User: The target is a plasmid stabilization system protein from Planctomycetota: MRYRVLLSDELLAGVERHLDYLEQQSGGPGVAARWWEKAVEQVLSLDQMPNRCPLAPENDFEELTIRMLIVDRCLFLFTVDEKESVVRVLKMRHGSQSPRPL
The starting antibody Fv is: VH: EVQLQQSGAELVRAGSSVKMSCKASGYHFTYSLMNWVKQRPGQGLEWIGYIFPQRGSTKYNEKFKGKTTLTVDKSSSTAYMQLRSLTSEDSAVYFCAREVLKGESDYLGYWGQGTTLTVSS VL: DIQMTQTTSSLSASLGDRVTISCRASQDISGFLNWYQQKPDGTVSLLIYYSSNLASGVPSRFSGSGSGTDYSLTISNLEQEDIATYFCQQSYDDYYTFGGGTKLEIK

Here is the predicted structure of the unmutated complex.
């Protein structure tokens, strides 16, 4: 079964902030670009078998089932809509941050 | 079917500037670093630098800082290299090359055909 | 800078031969070494990445080996199409450097 992967505006903004952080910390684009390539590949892979990913702690705050995809130390939080065959990637956070309501 | 199509040969006068292009197709342009490599006649390969197309941020070989400016146009999937204050030392073939990451390793997986620059006095 | 040295600048061999091209790094690069082929028409392509992995579409007569500072590219059963210049390149750090190249000619 194949799903459409939809990215929220909040997710895209979070990714941009993370890229900026990585460039600032490493003093250049290399670390950020390699993370970006990895992240894009893994997020797009959610078009197949997205339920392979573990449940996120954010489920304590939500009615929906929230899963997480881990890329290095970042958590991509998503839901699976089985009726529409859609994966919605809602938000990202660093794994060291506390879970919060979405 | 990744392709990097570079602009045509250039003949320019010493002291001027030139801007050459590398049009990418067959992959998502913003996903990979774009590298530039210089080869003087009968010489080896020399890394110039790279650009991260998603953000426009660059890294240069120190030898080429001040000589070279790398830019991109995301809407046309095209990378550009500008060389300024041209001298005969700049006469060379210039390649663009897409960097590929596989596991922990990276390599220049796809190369353009090269643009020949000849600087006349 | 990590300096990459290919001490043999040109090499002649006969069709069907086994040839080995050496590359030495000025420091341990932990296997982060790539090999490129430049054909006489000027086209450049990847042959080997991470010391020993064949790039897609590369004939199995090409192989790479080495570790630490010493690496080699081996071509078994040399063919006419293997006339080219071969470059090593390190990707251990974010300041890429190439060897000087080894031009292979057929006798």
């Amino acid at each position: 079964m194949r799903y459409r992967v939809l990215l929220s505006d909040e997710l895209l903004a979070g990714v941009e902030r993370h890229l900026d952080y990585l460039e600032q910390q490493s003093g250049g684009p290399g670390v950020a670009a390699r993370w970006w390539e990895k992240a894009v590949e893994q997020v797009l892979s959610l078009d197949q078998m997205p339920n392979r990913c573990p449940l996120a702690p954010e489920n304590d705050f939500e009615e929906l089932t929230i899963r997480m995809l881990i890329v290095d130390r970042c958590l991509f939080l998503f839901t699976v809509d089985e009726k529409e065959s859609v994966v919605r990637v809602l938000k990202m956070r660093h794994g060291s941050q506390s879970p919060r309501p979405l | 079917e990744v392709q990097l199509q570079q602009s045509g040969a250039e003949l320019v006068r010493a002291g001027s500037s030139v801007k050459m292009s590398c049009k990418a197709s067959g992959y998502h342009f913003t996903y990979s670093l774009m590298n530039w490599v210089k080869q003087r006649p009968g010489q080896g390969l020399e890394w110039i630098g790279y650009i991260f197309p998603q953000r426009g941020s660059t890294k240069y070989n120190e030898k080429f800082k001040g000589k070279t400016t790398l830019t991109v146009d995301k809407s046309s999937s095209t990378a550009y290299m500008q060389l300024r204050s041209l001298t005969s030392e700049d006469s060379a073939v210039y390649f663009c090359a897409r960097e590929v990451l596989k596991g922990e390793s990276d390599y220049l997986g796809y190369w353009g055909q090269g643009t020949t620059l000849t600087v006349s006095s | 800078d990590i300096q990459m040295t290919q001490t043999t600048s040109s090499l002649s061999a006969s069709l069907g031969d086994r040839v080995t091209i050496s590359c030495r790094a000025s420091q341990d690069i932990s296997g982060f070494l790539n090999w490129y082929q430049q054909k006489p028409d000027g086209t450049v392509s990847l042959l080997i990445y991470y010391s020993s992995n064949l790039a897609s579409g590369v004939p199995s007569r090409f192989s790479g080996s080495g570790s630490g500072t010493d690496y080699s590219l081996t071509i078994s059963n040399l063919e006419q199409e293997d006339i080219a210049t071969y470059f090593c390149q390190q990707s251990y750090d974010d300041y890429y450097t190439f060897g000087g190249g080894t031009k292979l000619e057929i006798k």
Where is the site?

Expert: It is mostly helical, with an acidic patch (Glu16, Asp20, Glu23), a largely nonpolar stretch (Leu19, Pro29, Gly30, Ala32, Ala33, Trp36, Val40, Leu44), and charged Arg34, Glu37 and Lys38. Antibody residues carry VH or VL and are numbered sequentially along each chain; unlabelled residues are the target's. All structures and binding changes here are computed predictions, not observations. Each trial is compared with the reference, the best design so far.

User: What does VH L33F/Q54N do?

Expert: The modelled interaction gets much weaker. In the reference, VH Leu33 rests on Ala33 and VH Gln54 on Trp36, but the variant has no reliable placement. A ring may crowd Ala33, though the shorter amide could also matter.

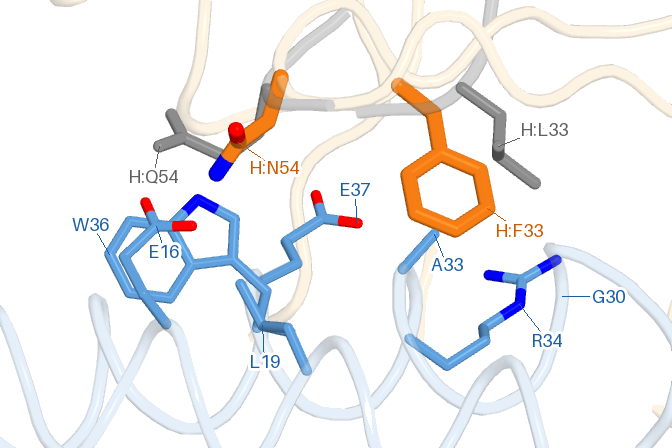
VH L33F/Q54N near Ala33 and Trp36, with old side chains gray, new ones orange and target residues blue. Each close-up shows one of several predicted models, with close polar atoms joined by dashes; the text follows the consensus of the predictions, so the two can differ.

User: And VH F52I/S57G?

Expert: It is predicted to bind far more weakly, and its position becomes uncertain. VH Phe52 covers Leu19, Pro29, Ala32, Ala33 and Trp36, while VH Ser57 hydrogen-bonds to Glu23. Losing either the broad ring or the hydroxyl could be responsible.

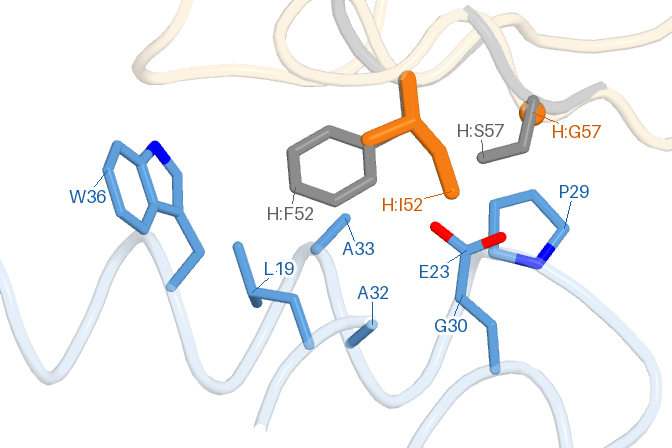
VH F52I/S57G overlaid on the reference pose, near Glu23, Ala33 and Trp36.

User: What about VH L33W/Y50R?

Expert: The predicted effect is strongly negative, with no dependable pose. Tryptophan adds bulk by Ala33, and arginine puts a charge where VH Tyr50 lies against Pro29 and Gly30. Either may fit poorly.

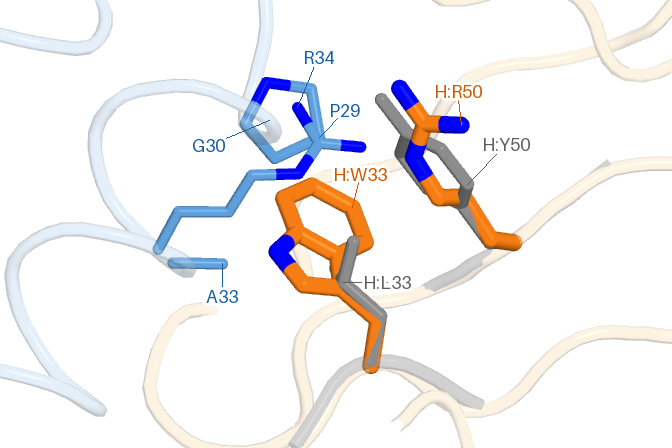
VH L33W/Y50R overlaid on the reference pose, beside Pro29, Gly30 and Ala33.

User: How does VH Y31H/R55S/S57Q/D106L fare?

Expert: The modelled interaction weakens greatly, leaving the docking unresolved. The edits remove salt bridges from VH Arg55 to Glu16, Asp20 and Glu23, and from VH Asp106 to Arg34, and alter side chains touching Val40 and Pro29. Lost charge pairing is a plausible cause, but is not isolated.

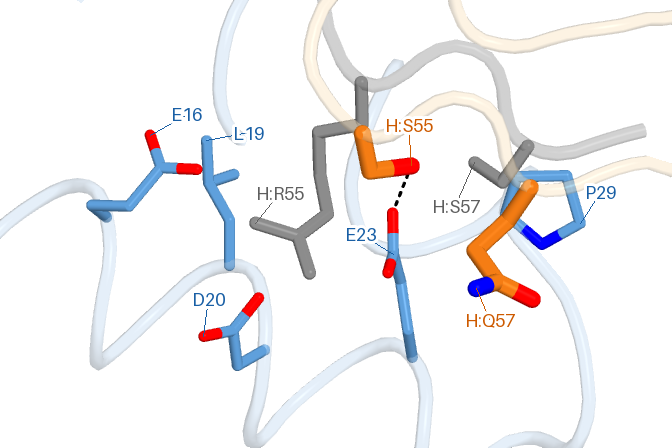
VH R55S/S57Q with Glu16, Asp20, Glu23 and Pro29.

User: And VH Y31S alone?

Expert: This variant is predicted to bind more tightly and becomes the reference. Serine keeps tyrosine's contact with Val40, while VH His28 now reaches Val40 and Leu44, and VH Leu101 gains a backbone hydrogen bond to Glu37. The smaller side chain probably lets the loops settle closer.

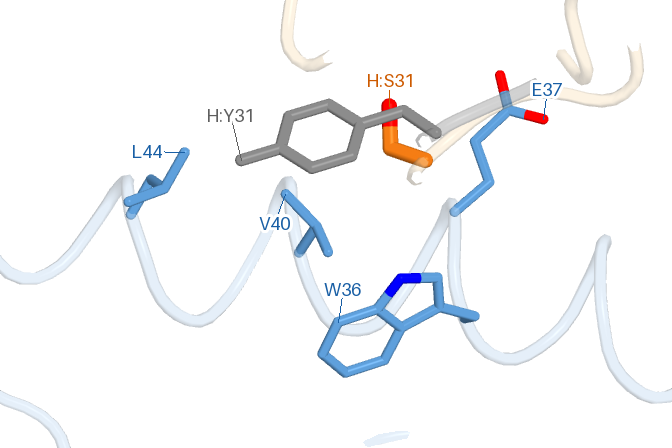
VH Y31S with Glu37, Val40 and Leu44.

User: What happens with VH S57D?

Expert: The predicted effect is negative. Serine's hydrogen bond to Glu23 gives way to neighbouring negative charges, which likely repel. VH Tyr50 also loses Pro29, and VH Leu101 loses Lys38.

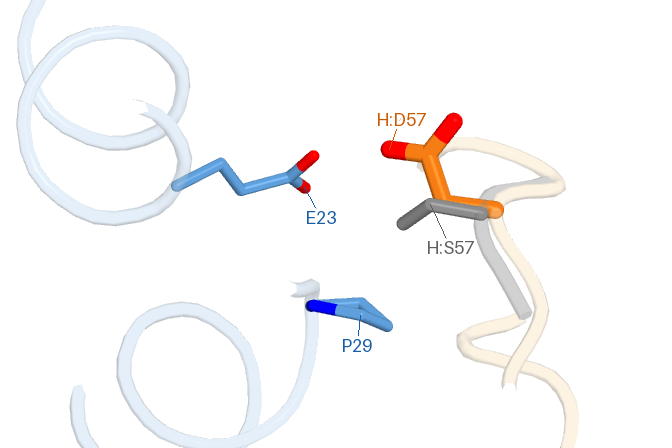
VH S57D beside Glu23 and Pro29.

User: And VH F52I/R55Y?

Expert: Predicted binding is much weaker, and no trustworthy pose emerges. Isoleucine offers less surface than the ring lying on Ala33 and Trp36, and tyrosine cannot replace arginine's salt bridges to the acidic patch. Both losses may contribute.

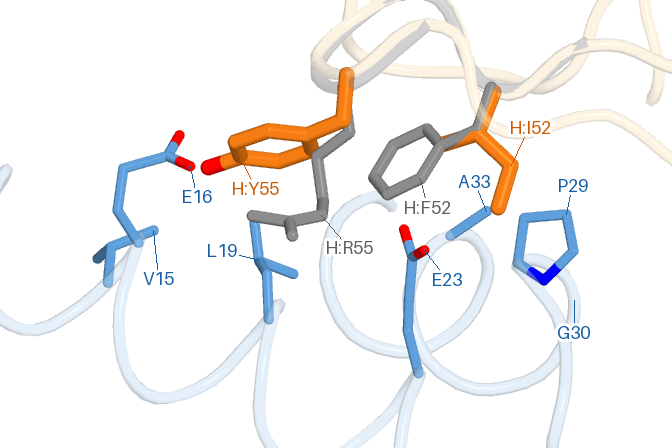
VH F52I/R55Y overlaid on the reference pose, near Glu16, Glu23 and Ala33.

User: What does VH L33Y do?

Expert: The modelled interaction gets far weaker, with the placement in doubt. This single edit suggests that leucine's space against Ala33 is too tight for a ring, consistent with the phenylalanine and tryptophan variants.

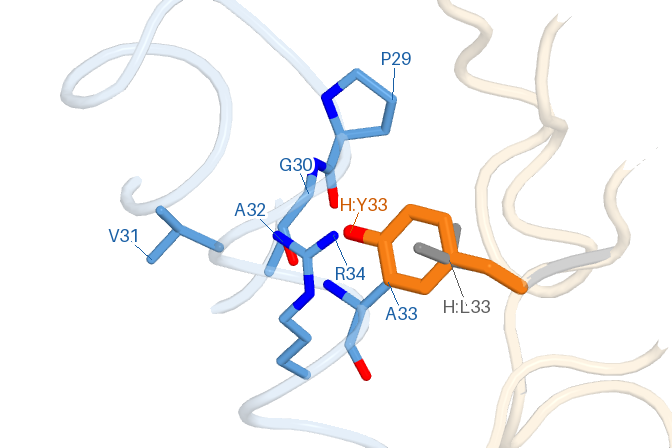
VH L33Y overlaid on the reference pose, near Ala33 and Arg34.

User: How about VH S31T/S32T/Y50W/L101W?

Expert: The predicted effect is heavily negative, and the complex is poorly defined. Every side chain grows: VH 31 by Val40, VH 32 by Glu37, VH 50 by Pro29, and VH 101 against Arg34 and Lys38. Crowding is plausible, though its source is unclear.

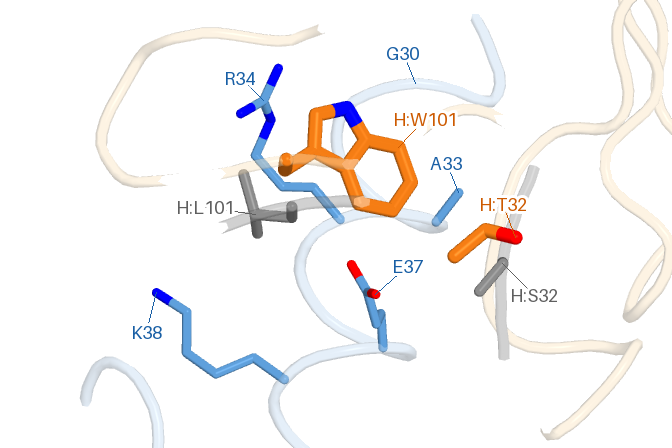
VH S32T/L101W with Arg34, Glu37 and Lys38.

User: And VH R98E?

Expert: It is predicted to bind much more weakly. VH Arg98 only grazes Glu37, and glutamate makes no lasting contact. Yet VH Glu99 loses its Arg34 salt bridge, and VH His28 and VH Ser31 leave Val40, although VH Leu101 gains Ala33. The arginine may support the loops' shape or offset nearby negative charge.

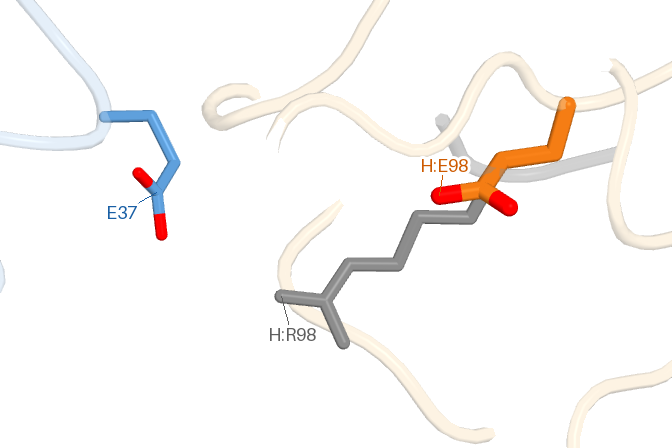
VH R98E near Glu37.

User: What comes of VH S32N/D106E?

Expert: The modelled interaction gets stronger, making this the reference. Where serine only brushes Glu37, VH Asn32 lies against it and hydrogen-bonds. VH Glu106 preserves the Arg34 salt bridge, while VH His28 loses Val40. The longer-reaching amide is a likely contributor, but neither edit is tested alone.

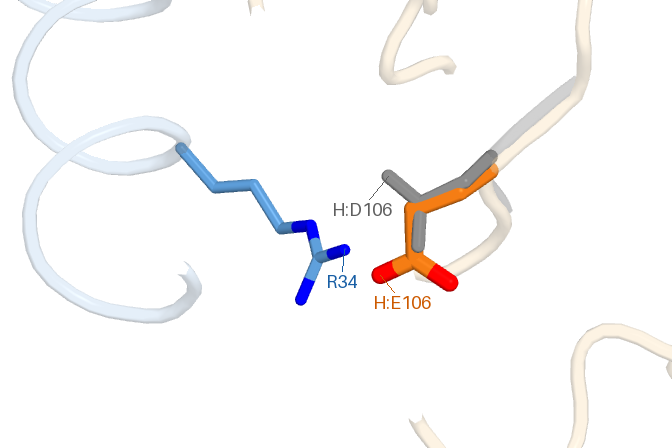
VH D106E beside Arg34.

User: And VH Y50G/R55Y/T58I/L101V?

Expert: Predicted binding weakens sharply, with no settled pose. Glycine removes the ring over Pro29 and Gly30, tyrosine forfeits the salt bridges to the acidic patch, and valine shortens the reach toward Arg34 and Lys38. VH Thr58 is only marginally near Pro29. The effects cannot be separated.

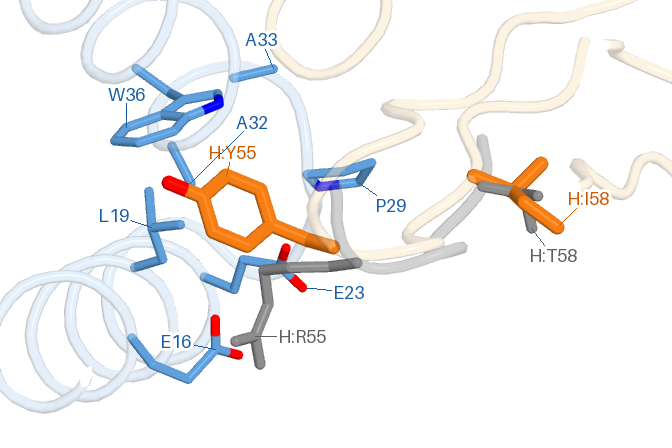
VH R55Y/T58I overlaid on the reference pose, near Glu16, Glu23 and Pro29.

User: What about VH Q54K/S57R/E106P with VL S30D?

Expert: The predicted effect is positive, and all these edits carry forward. VH Lys54 keeps Trp36, adds Leu19 and forms a salt bridge with Glu16; VH Arg57 turns the Glu23 hydrogen bond into a salt bridge. These pairings may outweigh the Arg34 bridge lost with VH Pro106. VL 30 stays off the target.

Elsewhere, VH Tyr50 hydrogen-bonds to the Gly30 backbone but leaves Pro29, VH Phe52 loses Leu19 and Pro29, and VH Glu104 pairs with Lys38 while nearing the like-charged Asp72.

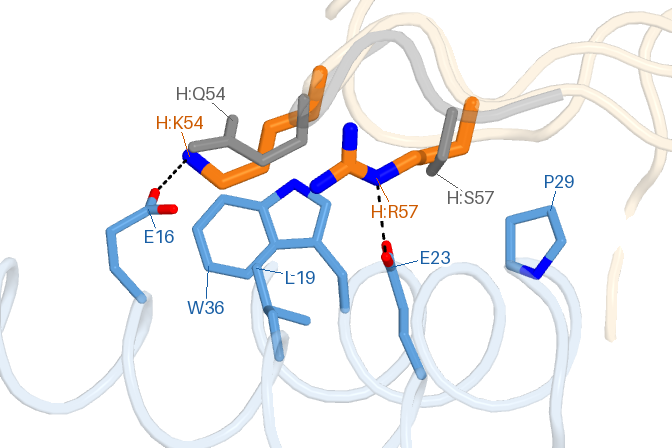
VH Q54K/S57R with Glu16, Leu19, Glu23 and Trp36.

User: And VH T58A with VL D93I?

Expert: The modelled interaction is essentially unchanged, so the reference stays. VH 58 skims Pro29 before and after, and VL 93 has no persistent contact. VH Phe52 regains Pro29 without evident benefit.

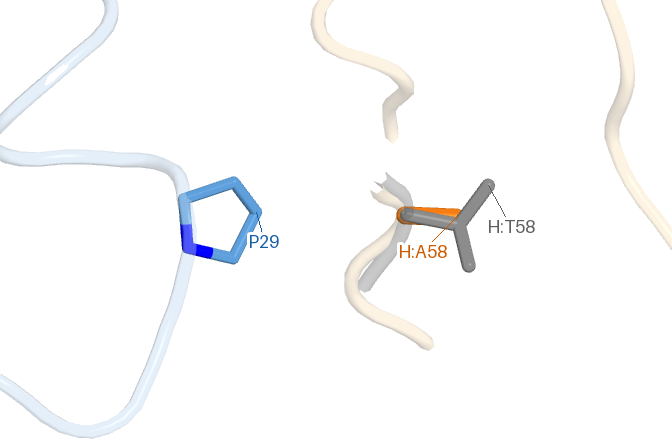
VH T58A near Pro29.

User: How does VH Y50F/F52Y/G103F/E104L fare?

Expert: It is predicted to bind far more weakly, with no credible placement. VH 50 loses the hydroxyl that bonds to Gly30, VH 52 gains one beside nonpolar residues, VH 103 adds bulk near Lys38, and VH 104 loses its Lys38 salt bridge. Any could contribute.

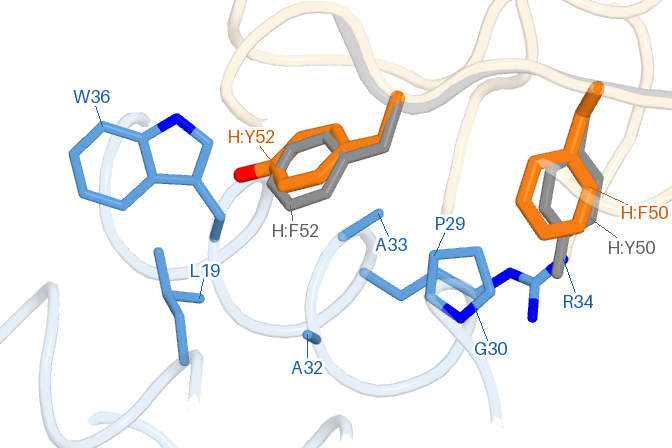
VH Y50F/F52Y overlaid on the reference pose, near Gly30, Ala33 and Trp36.

User: And VH H28I/F52W/E104D/Y107A?

Expert: The modelled interaction strengthens, and this becomes the reference. VH Trp52 retains Ala32, Ala33 and Trp36 and extends to Leu19 and Glu23. VH Asp104 keeps the Lys38 bridge, still near Asp72; VH Ile28 lightly touches Val40 and Leu44; VH 107 makes no stable contact. VH Tyr50 regains Pro29, and VH Pro106 settles against Arg34. The broader ring may help, though the gain belongs to the set.

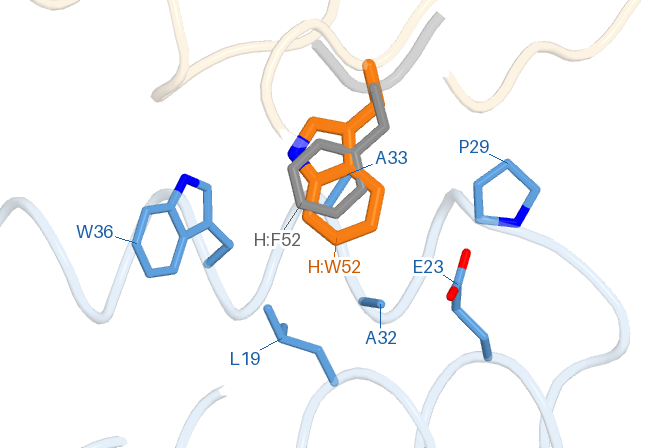
VH F52W with Leu19, Glu23, Ala32, Ala33 and Trp36.

User: What does VL Y96F do?

Expert: The predicted effect is about neutral, and the edit is not kept. The hydrogen bond to Arg34 disappears, while VH Leu33 gains contact there. The hydroxyl seems dispensable, perhaps because acidic partners already hold Arg34.

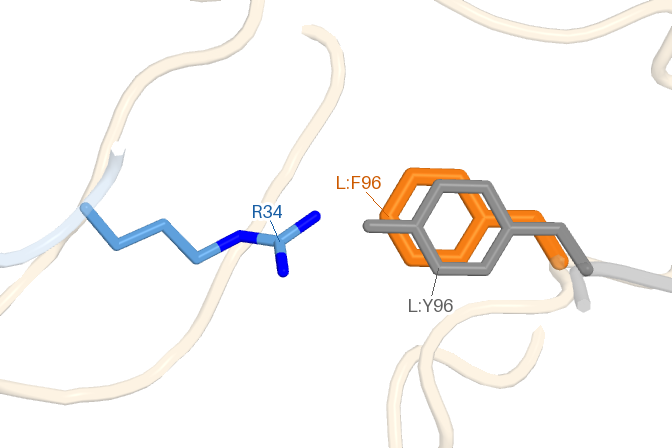
VL Y96F beside Arg34.

User: And VH L33I/K54E/R57S/P106S?

Expert: The modelled interaction gets weaker. VH Glu54 faces Glu16 with like charge and loses Leu19, VH Ser57 loses the Glu23 bridge, and VH Ser106 hardly reaches Arg34. VH Ile33 keeps Ala33 and adds Arg34. Poorer charge matching is the likeliest explanation.

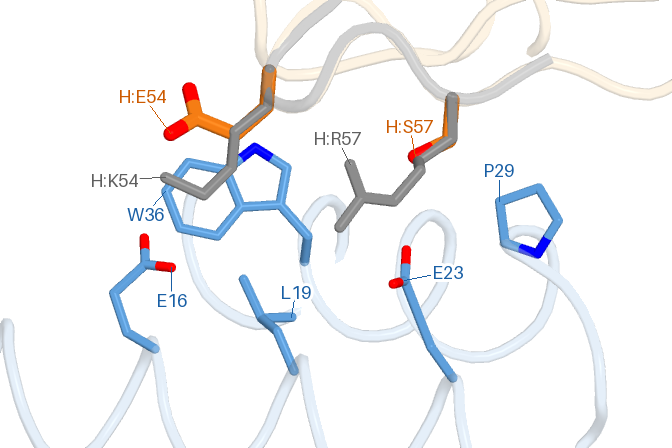
VH K54E/R57S with Glu16, Leu19 and Glu23.

User: Which design is best overall?

Expert: The one reached with VH H28I/F52W/E104D/Y107A, predicted to bind much more tightly than the start, with a confidently modelled interface. In full it carries VH H28I/Y31S/S32N/F52W/Q54K/S57R/E104D/D106P/Y107A and VL S30D.

Its sequence is: VH: EVQLQQSGAELVRAGSSVKMSCKASGYIFTSNLMNWVKQRPGQGLEWIGYIWPKRGRTKYNEKFKGKTTLTVDKSSSTAYMQLRSLTSEDSAVYFCAREVLKGDSPALGYWGQGTTLTVSS VL: DIQMTQTTSSLSASLGDRVTISCRASQDIDGFLNWYQQKPDGTVSLLIYYSSNLASGVPSRFSGSGSGTDYSLTISNLEQEDIATYFCQQSYDDYYTFGGGTKLEIK

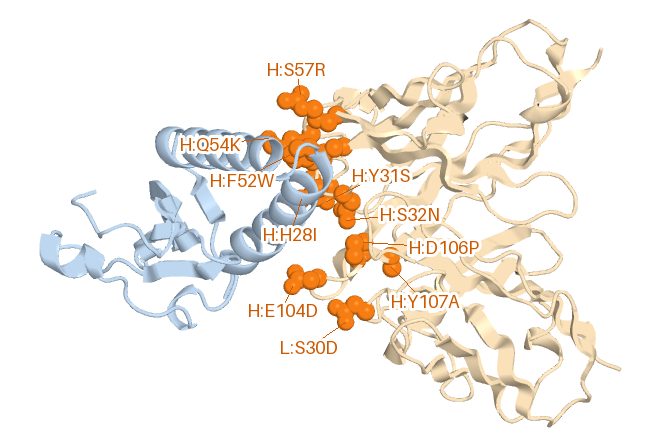
The final complex, with the target pale blue, the binder pale orange and side chains differing from the start as orange spheres.

User: What does this target want from a binder?

Expert: The predictions favor positive side chains at VH 54, 55 and 57 facing Glu16, Asp20 and Glu23, and acids at VH 99 and VL 94 for Arg34 and at VH 104 for Lys38. Between these, they favor a broad aromatic at VH 52 over Leu19, Ala33 and Trp36, tyrosine at VH 50 by Pro29 and Gly30, and leucine at VH 33 and 101. Small serine suits VH 31 near Val40, and asparagine at VH 32 can hydrogen-bond to Glu37. Several of these preferences rest on combined edits.

They disfavor rings at VH 33, acids facing the acidic patch, and charge reversal at VH Arg98. Every variant replacing VH Arg55 or VH Tyr50 is also predicted to bind much more weakly, though always with other edits present.